# Designing a minibinder against a YokE-like PH domain

The target was a YokE-like PH domain-containing protein from unclassified Actinomycetota, possibly just one domain of it.

Target sequence: MARPIWKQLLAEDLEAFRAYLVGLPAEERPRYGLLGVKASWWSRLGGGARPFVALLVGDRVILSKRSFRAGREMTRHEYPAADLKAIKVRRGPLLESARLRFADGYALRLGSLPRRQTQPWERLLAGEEDALDPAGLSPEQLTNFCQAAAALGLGPDAPGAEAAETEAAEAEAAETAAAQS

Starting binder: DKALEKEIKSQEARLEFLLDFVKKNPGSSFDIFVFFFAMNIEEALKDSGVKNPKLESLIQEIFDLLKKQQ

Backbone model:
């Protein structure tokens, strides 16, 4: 049985994880990610939590909205990276929120972000193409990057060709079981 | 000052929700999100210099429980 993704991150050499990601072909390579949550809803009983992952892979942005209550991905959007037109960061006393705006008018607001997590995306939009090179990230930014990638199933222990069918089946079964709870 | 206190209370509630979630759903595929959000708050405390024993204790309890359940 494949290990849970977060266990892989806790047990794995962070440098090996980074090397794996940097070694992927450019169009498949995760370049940076944001993992946040809608800040306006949290309750102790839970149900309405909506984790969001925004991951830049090659020249595409993947937006994944998930639900703690449903235990699964609720929606997925993919945009060309060129369609990301703005990121607006609001700095709170402890955590930040970011609003990503796309060319078709779609906007996604992510909350509960550590300071500096949005900085590479802001630099990219300002025209700094190397802003998202994993080799240039601080240790904290690298950790966040690797964890965002792992949350979407990317990493050195992600299934290869021979293992992909088993892990996909396990993920599908887990999502189906969570949806039926 | 008041804004910080309000955000701290909000993050306490979030961490309490996440801790309860992990207790009620051992081995959930969502554990990665629980771990990541707890880590985000920990990073924010370190980056800001804010010291808050309750948040730090909740974060550590979440990490310990996630490790124990694996």
């Amino acid at each position: 049985m494949a290990r849970p993704i977060w266990k892989q991150l806790l047990a794995e050499d962070l440098e090996a994880f980074r090397a794996y990601l940097v070694g992927l072909p450019a169009e498949e390579r995760p370049r940076y990610g944001l993992l946040g949550v809608k800040a306006s809803w949290w309750s102790r009983l839970g149900g309405g939590a909506r984790p969001f992952v925004a991951l830049l892979v090659g020249d595409r942005v993947i937006l994944s909205k998930r639900s703690f209550r449903a235990g699964r991905e609720m929606t997925r959007h993919e945009y060309p990276a060129a369609d990301l037109k703005a990121i607006k960061v609001r700095r709170g006393p402890l955590l930040e929120s970011a609003r990503l705006r796309f060319a078709d008018g779609y906007a996604l607001r992510l909350g509960s972000l550590p300071r500096r997590q949005t900085q590479p995306w802001e630099r990219l939009l300002a025209g700094e193409e190397d802003a998202l090179d994993p080799a240039g990230l601080s240790p904290e930014q690298l950790t966040n990057f690797c964890q965002a990638a792992a949350a979407l199933g990317l990493g050195p222990d992600a299934p290869g060709a021979e293992a992909a069918e088993t892990e996909a089946a396990e993920a599908e079964a887990a999502e189906t079981a969570a949806a039926q709870s | 000052d008041k804004a910080l206190e309000k955000e701290i209370k909000s993050q306490e509630a979030r961490l309490e929700f996440l801790l309860d979630f992990v207790k009620k759903n051992p081995g959930s595929s969502f554990d990665i999100f629980v771990f990541f959000f707890a880590m985000n708050i920990e990073e924010a405390l370190k980056d800001s210099g804010v010291k808050n024993p309750k948040l730090e204790s909740l974060i550590q309890e979440i990490f310990d429980l996630l490790k124990k359940q694996q």

All structures and binding outcomes here were predicted by computation, not measured.

## Helix 2 and the loop before it

The first candidate combined N25H in the binder's loop with F33G in helix 2, and predicted binding improved. Position 25 made no steady contact either way. F33 had rested against target L35, P51, R66 and A151, whereas glycine only grazed P51 and F68. The binder shifted, and its F30 and L66 also lost contacts, so the contacts did not explain the gain. Both mutations entered the running best.

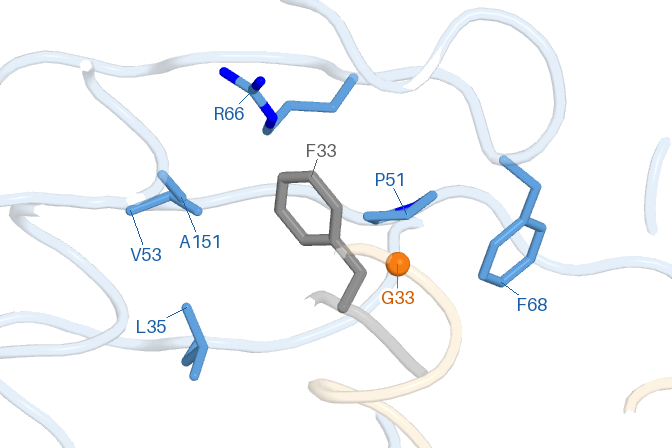
F33G near target L35, P51, R66, F68 and A151, with the old side chain in gray, the new residue in orange and the target in blue. Dashes in these pictures mark polar contacts in a single prediction; the description keeps to bonds found in a majority of the models.

A44G in helix 2, with K67E in helix 3, reduced predicted binding. Alanine had sat against target L94 and L95, which glycine hardly reached, and binder Q11 lost L95 as the pose shifted. Position 67 had no lasting contact. Losing a methyl group and loosening the helix may have hurt, though neither mutation was isolated.

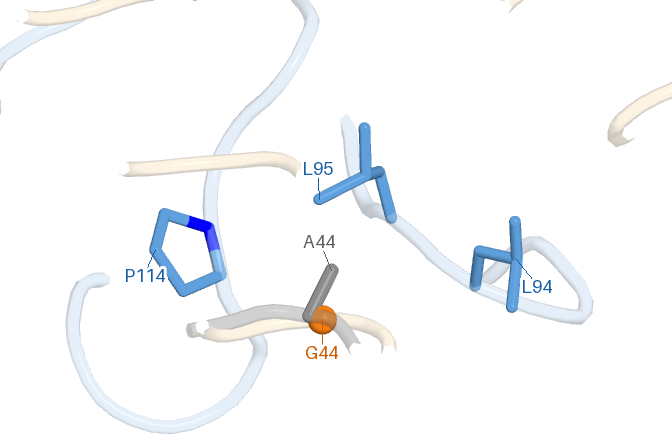
A44G beside target L94, L95 and P114.

F37V and N40K, both in helix 2, gave a candidate far inferior by the score. Binder F37 had touched target V37, while N40 lay against target P114 and hydrogen-bonded to Q117 and the backbone of L35 and S112. The variant could not be placed reliably. Lysine cannot both donate and accept hydrogen bonds as an amide does, a plausible cause, but the valine may have contributed.

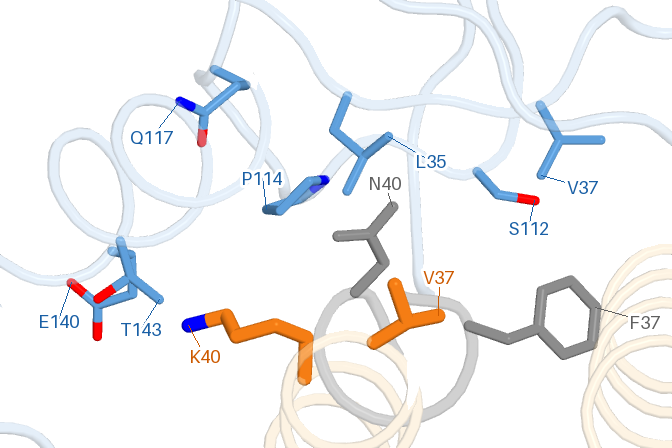
N40K and F37V with target L35, V37, S112, P114 and Q117.

S48A, late in helix 2, was expected to reduce affinity. Serine and alanine alike only brushed target L94. The pose moved, but the contacts offered no clear reason for the loss.

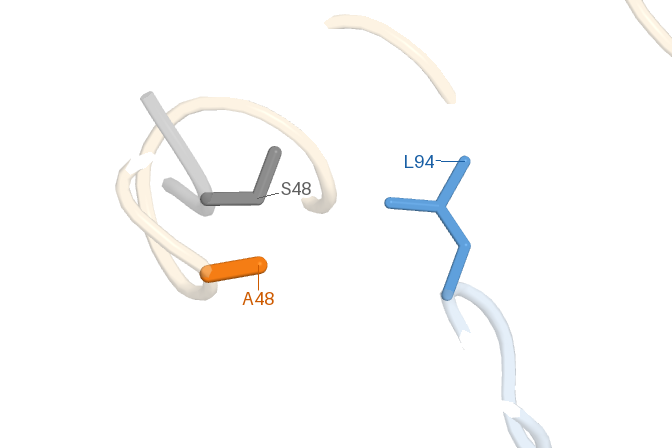
S48A next to target L94.

With the loop mutation S28I, predicted binding was essentially unchanged. Neither residue held a steady contact, although a shift brought binder I32 against target A151. The running best kept its serine.

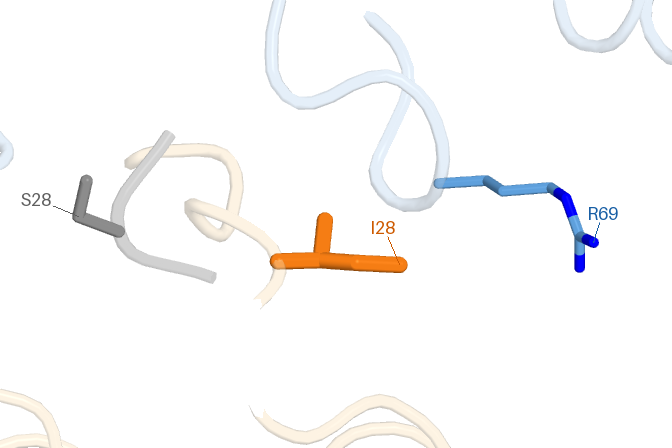
S28I near target R69, with the old binder overlaid on the new pose.

## Around target L94 and L95

Pairing E7L with F21M in helix 1 greatly reduced predicted binding. E7 had hydrogen-bonded to the backbone of target L94 and L95, whereas leucine offered only nonpolar contact with P93 and L94. Methionine lost the contact F21 had made with target R69. Elsewhere, binder L66 gained target W6 and M39 lost Q147. The target loop's backbone probably needed a polar partner, although F21M could share the blame.

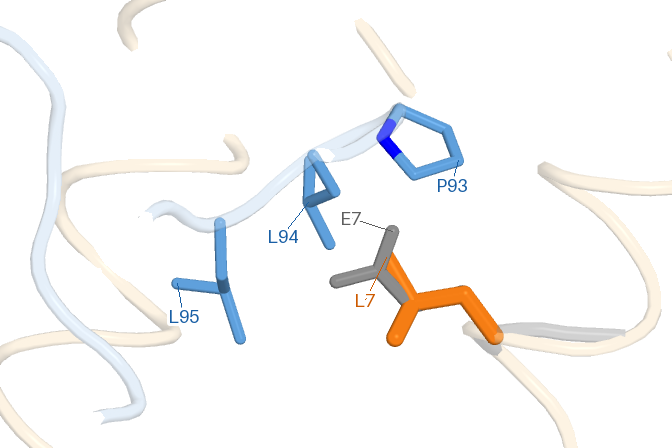
E7L at target P93, L94 and L95, with the old binder overlaid on the new pose.

A candidate carrying A44Y in helix 2 and D64I in helix 3 was far inferior by the score. No dependable binding arrangement emerged. D64 had made no steady contact, while A44 had fitted against target L94 and L95, so crowding by the tyrosine ring seemed the likelier cause.

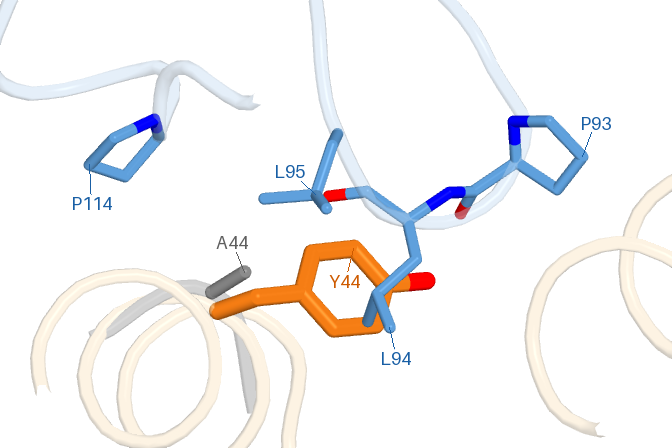
A44Y near target P93, L94, L95 and P114, with the variant overlaid on the earlier design's pose.

A44E alone was expected to reduce affinity sharply. Glutamate kept target L94 and L95, reached P114 and hydrogen-bonded to the backbone of R115. However, the binder shifted: its F37 left target V37, N40 lost its bond to the L35 backbone, and E43 lost its salt bridge with R116. Local gains apparently came at the neighbors' expense. Together, the variants at position 44 suggested a site suited to a methyl group and little more.

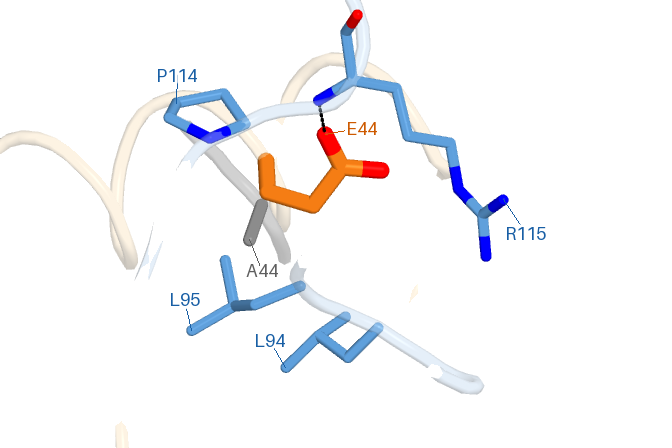
A44E among target L94, L95, P114 and R115.

## Contacts with target W6

Predicted binding stayed about the same with S29H in the loop and K67M in helix 3. Histidine only skimmed target G71, where serine had rested. Methionine reached target W6, which lysine had not, and binder R14 gained target W42. These changes may have offset one another, and neither mutation was kept.

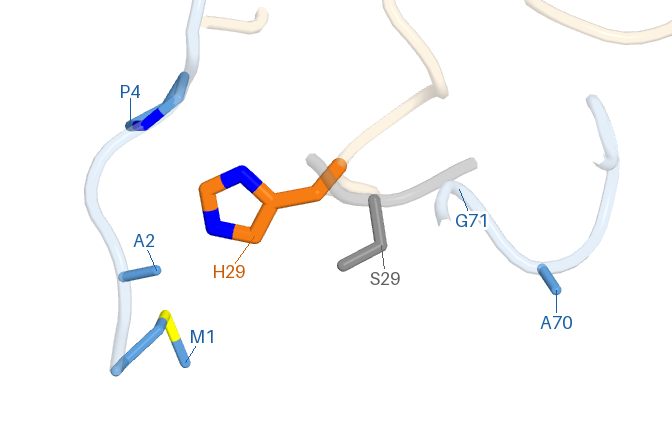
S29H near target P4, A70 and G71.

F35K and E43K, both in helix 2, reduced predicted binding by a wide margin. F35 had lain against target W6, and E43 had touched P114 and formed a salt bridge with R116. The variant's placement was uncertain. One lysine removed an aromatic contact and the other would put positive charge near an arginine, so either could have been responsible.

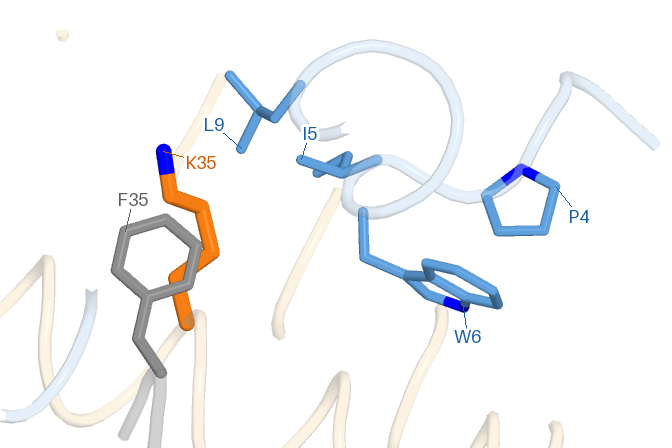
F35K with target P4, I5, W6 and L9.

## The binder's loop and its flanking helices

The next candidate joined S28I in the loop to F37L in helix 2 and was superior by the score. I28 now met target R69, while leucine gave up the ring's contact with target V37 and only grazed S112. In the shifted pose, binder S29 and D31 formed backbone-to-backbone hydrogen bonds with target A70 and F68, respectively, although M39 drew away from Q147.

Since S28I alone had made little difference, the gain seemed to require F37L, by itself or in combination. The smaller side chain may have let the loop settle against the target. Both mutations joined the running best.

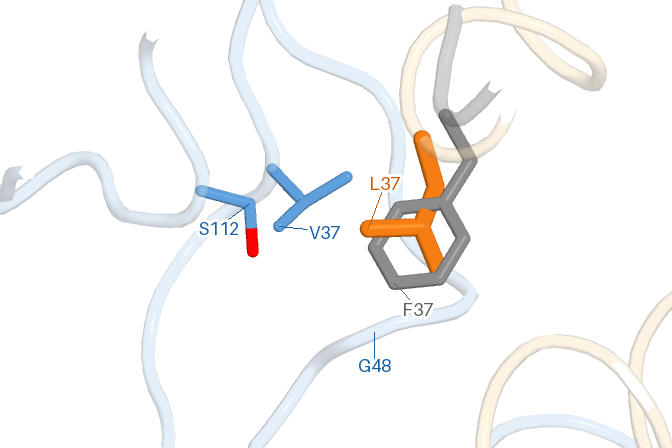
F37L near target V37, G48 and S112.

D31A, in that loop, left predicted binding roughly unchanged. Alanine lost the aspartate's salt bridge with target R66 and backbone bond with F68. Binder S29 also lost its bond to A70, and I32 left W6. New contacts of binder I32, F35 and M39 with target P51, L10 and Q147, respectively, may have compensated. Aspartate was retained.

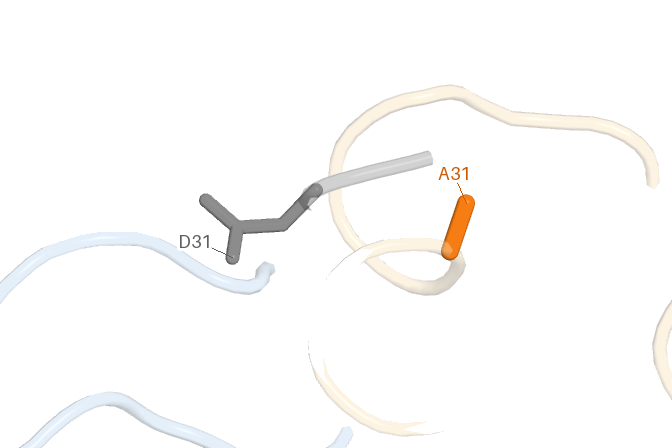
D31A, with the old binder overlaid on the new pose and no target residue near enough to draw.

M39L in helix 2 was expected to enhance affinity. Methionine had scarcely reached target Q147, whereas leucine nestled against both L9 and Q147. Binder I32 traded target W6 for I5, F63 gained L10, and D31 settled against R66. The branched hydrophobic side chain probably fitted these target helices more snugly, and it was carried forward.

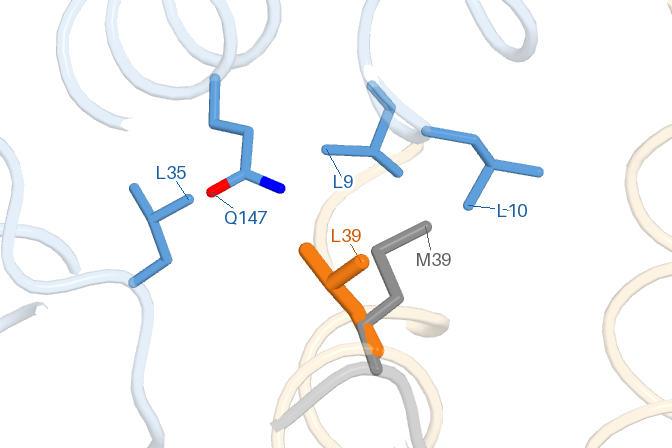
M39L among target L9, L10, L35 and Q147.

V34A, early in helix 2, was inferior to this new running best by the score. Valine had leaned on target F68, while alanine merely brushed A49. Binder I32 and L39 also lost target L9, and D31 lost its packing against R66. Valine's bulk may therefore have steadied this whole end of the helix.

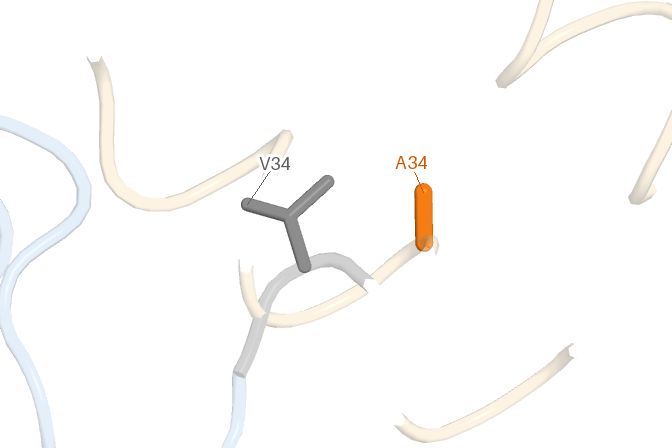
V34A, with the old binder overlaid on the new pose and no target residue within drawing range.

Q11Y with A13E, both in helix 1, reduced predicted binding. Tyrosine added target L94 to glutamine's contact with L95, and position 13 made no steady contact either way. Binder L4, F21 and A44 gained contacts too, so the contacts left the loss unexplained. Neither mutation was kept.

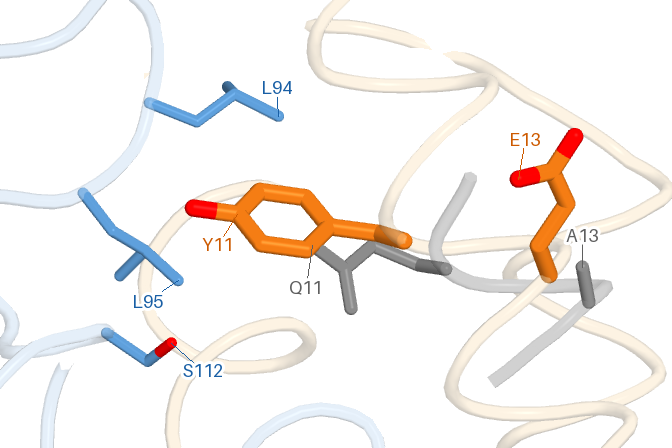
Q11Y and A13E with target L94, L95 and S112.

## The interface as a whole

The best design carried N25H, S28I, F33G, F37L and M39L. Its predicted binding was greatly improved over the start, and its interface was modelled with confidence.

Final binder: DKALEKEIKSQEARLEFLLDFVKKHPGISFDIGVFFLALNIEEALKDSGVKNPKLESLIQEIFDLLKKQQ

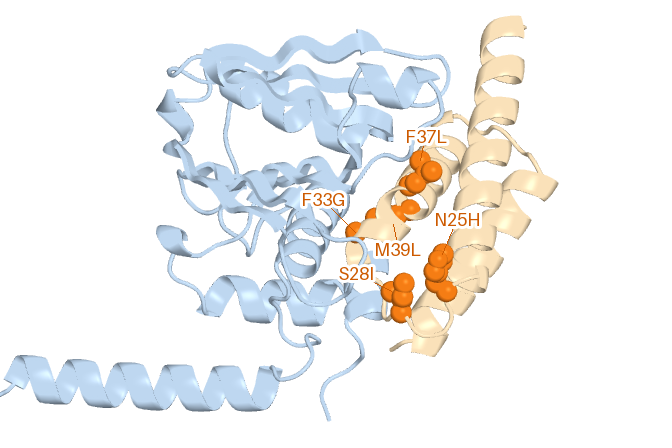
The final complex, with the target in pale blue, the binder in pale orange and side chains that differ from the start as orange spheres.

The predictions favored polar side chains where the target offered backbone partners: binder E7 at target L94 and L95, and N40 at L35 and S112. Acidic E43 and D47 faced target R116. The evidence for binder positions 7, 40 and 43 came from paired mutations, and D47 was never varied.

They also favored hydrophobic side chains of modest size: valine at binder position 34 against target F68, leucine at 39 against L9 and Q147, and alanine at 44 against L94. Glycine at 33 and leucine at 37 were preferred to phenylalanine, each alongside a loop mutation.

Changes to avoid, by these predictions, were enlarging binder A44 and trimming V34 or S48. Paired mutations also argued, less directly, against glycine at 44, leucine at 7, tyrosine at 11, and lysine at 35, 40 or 43.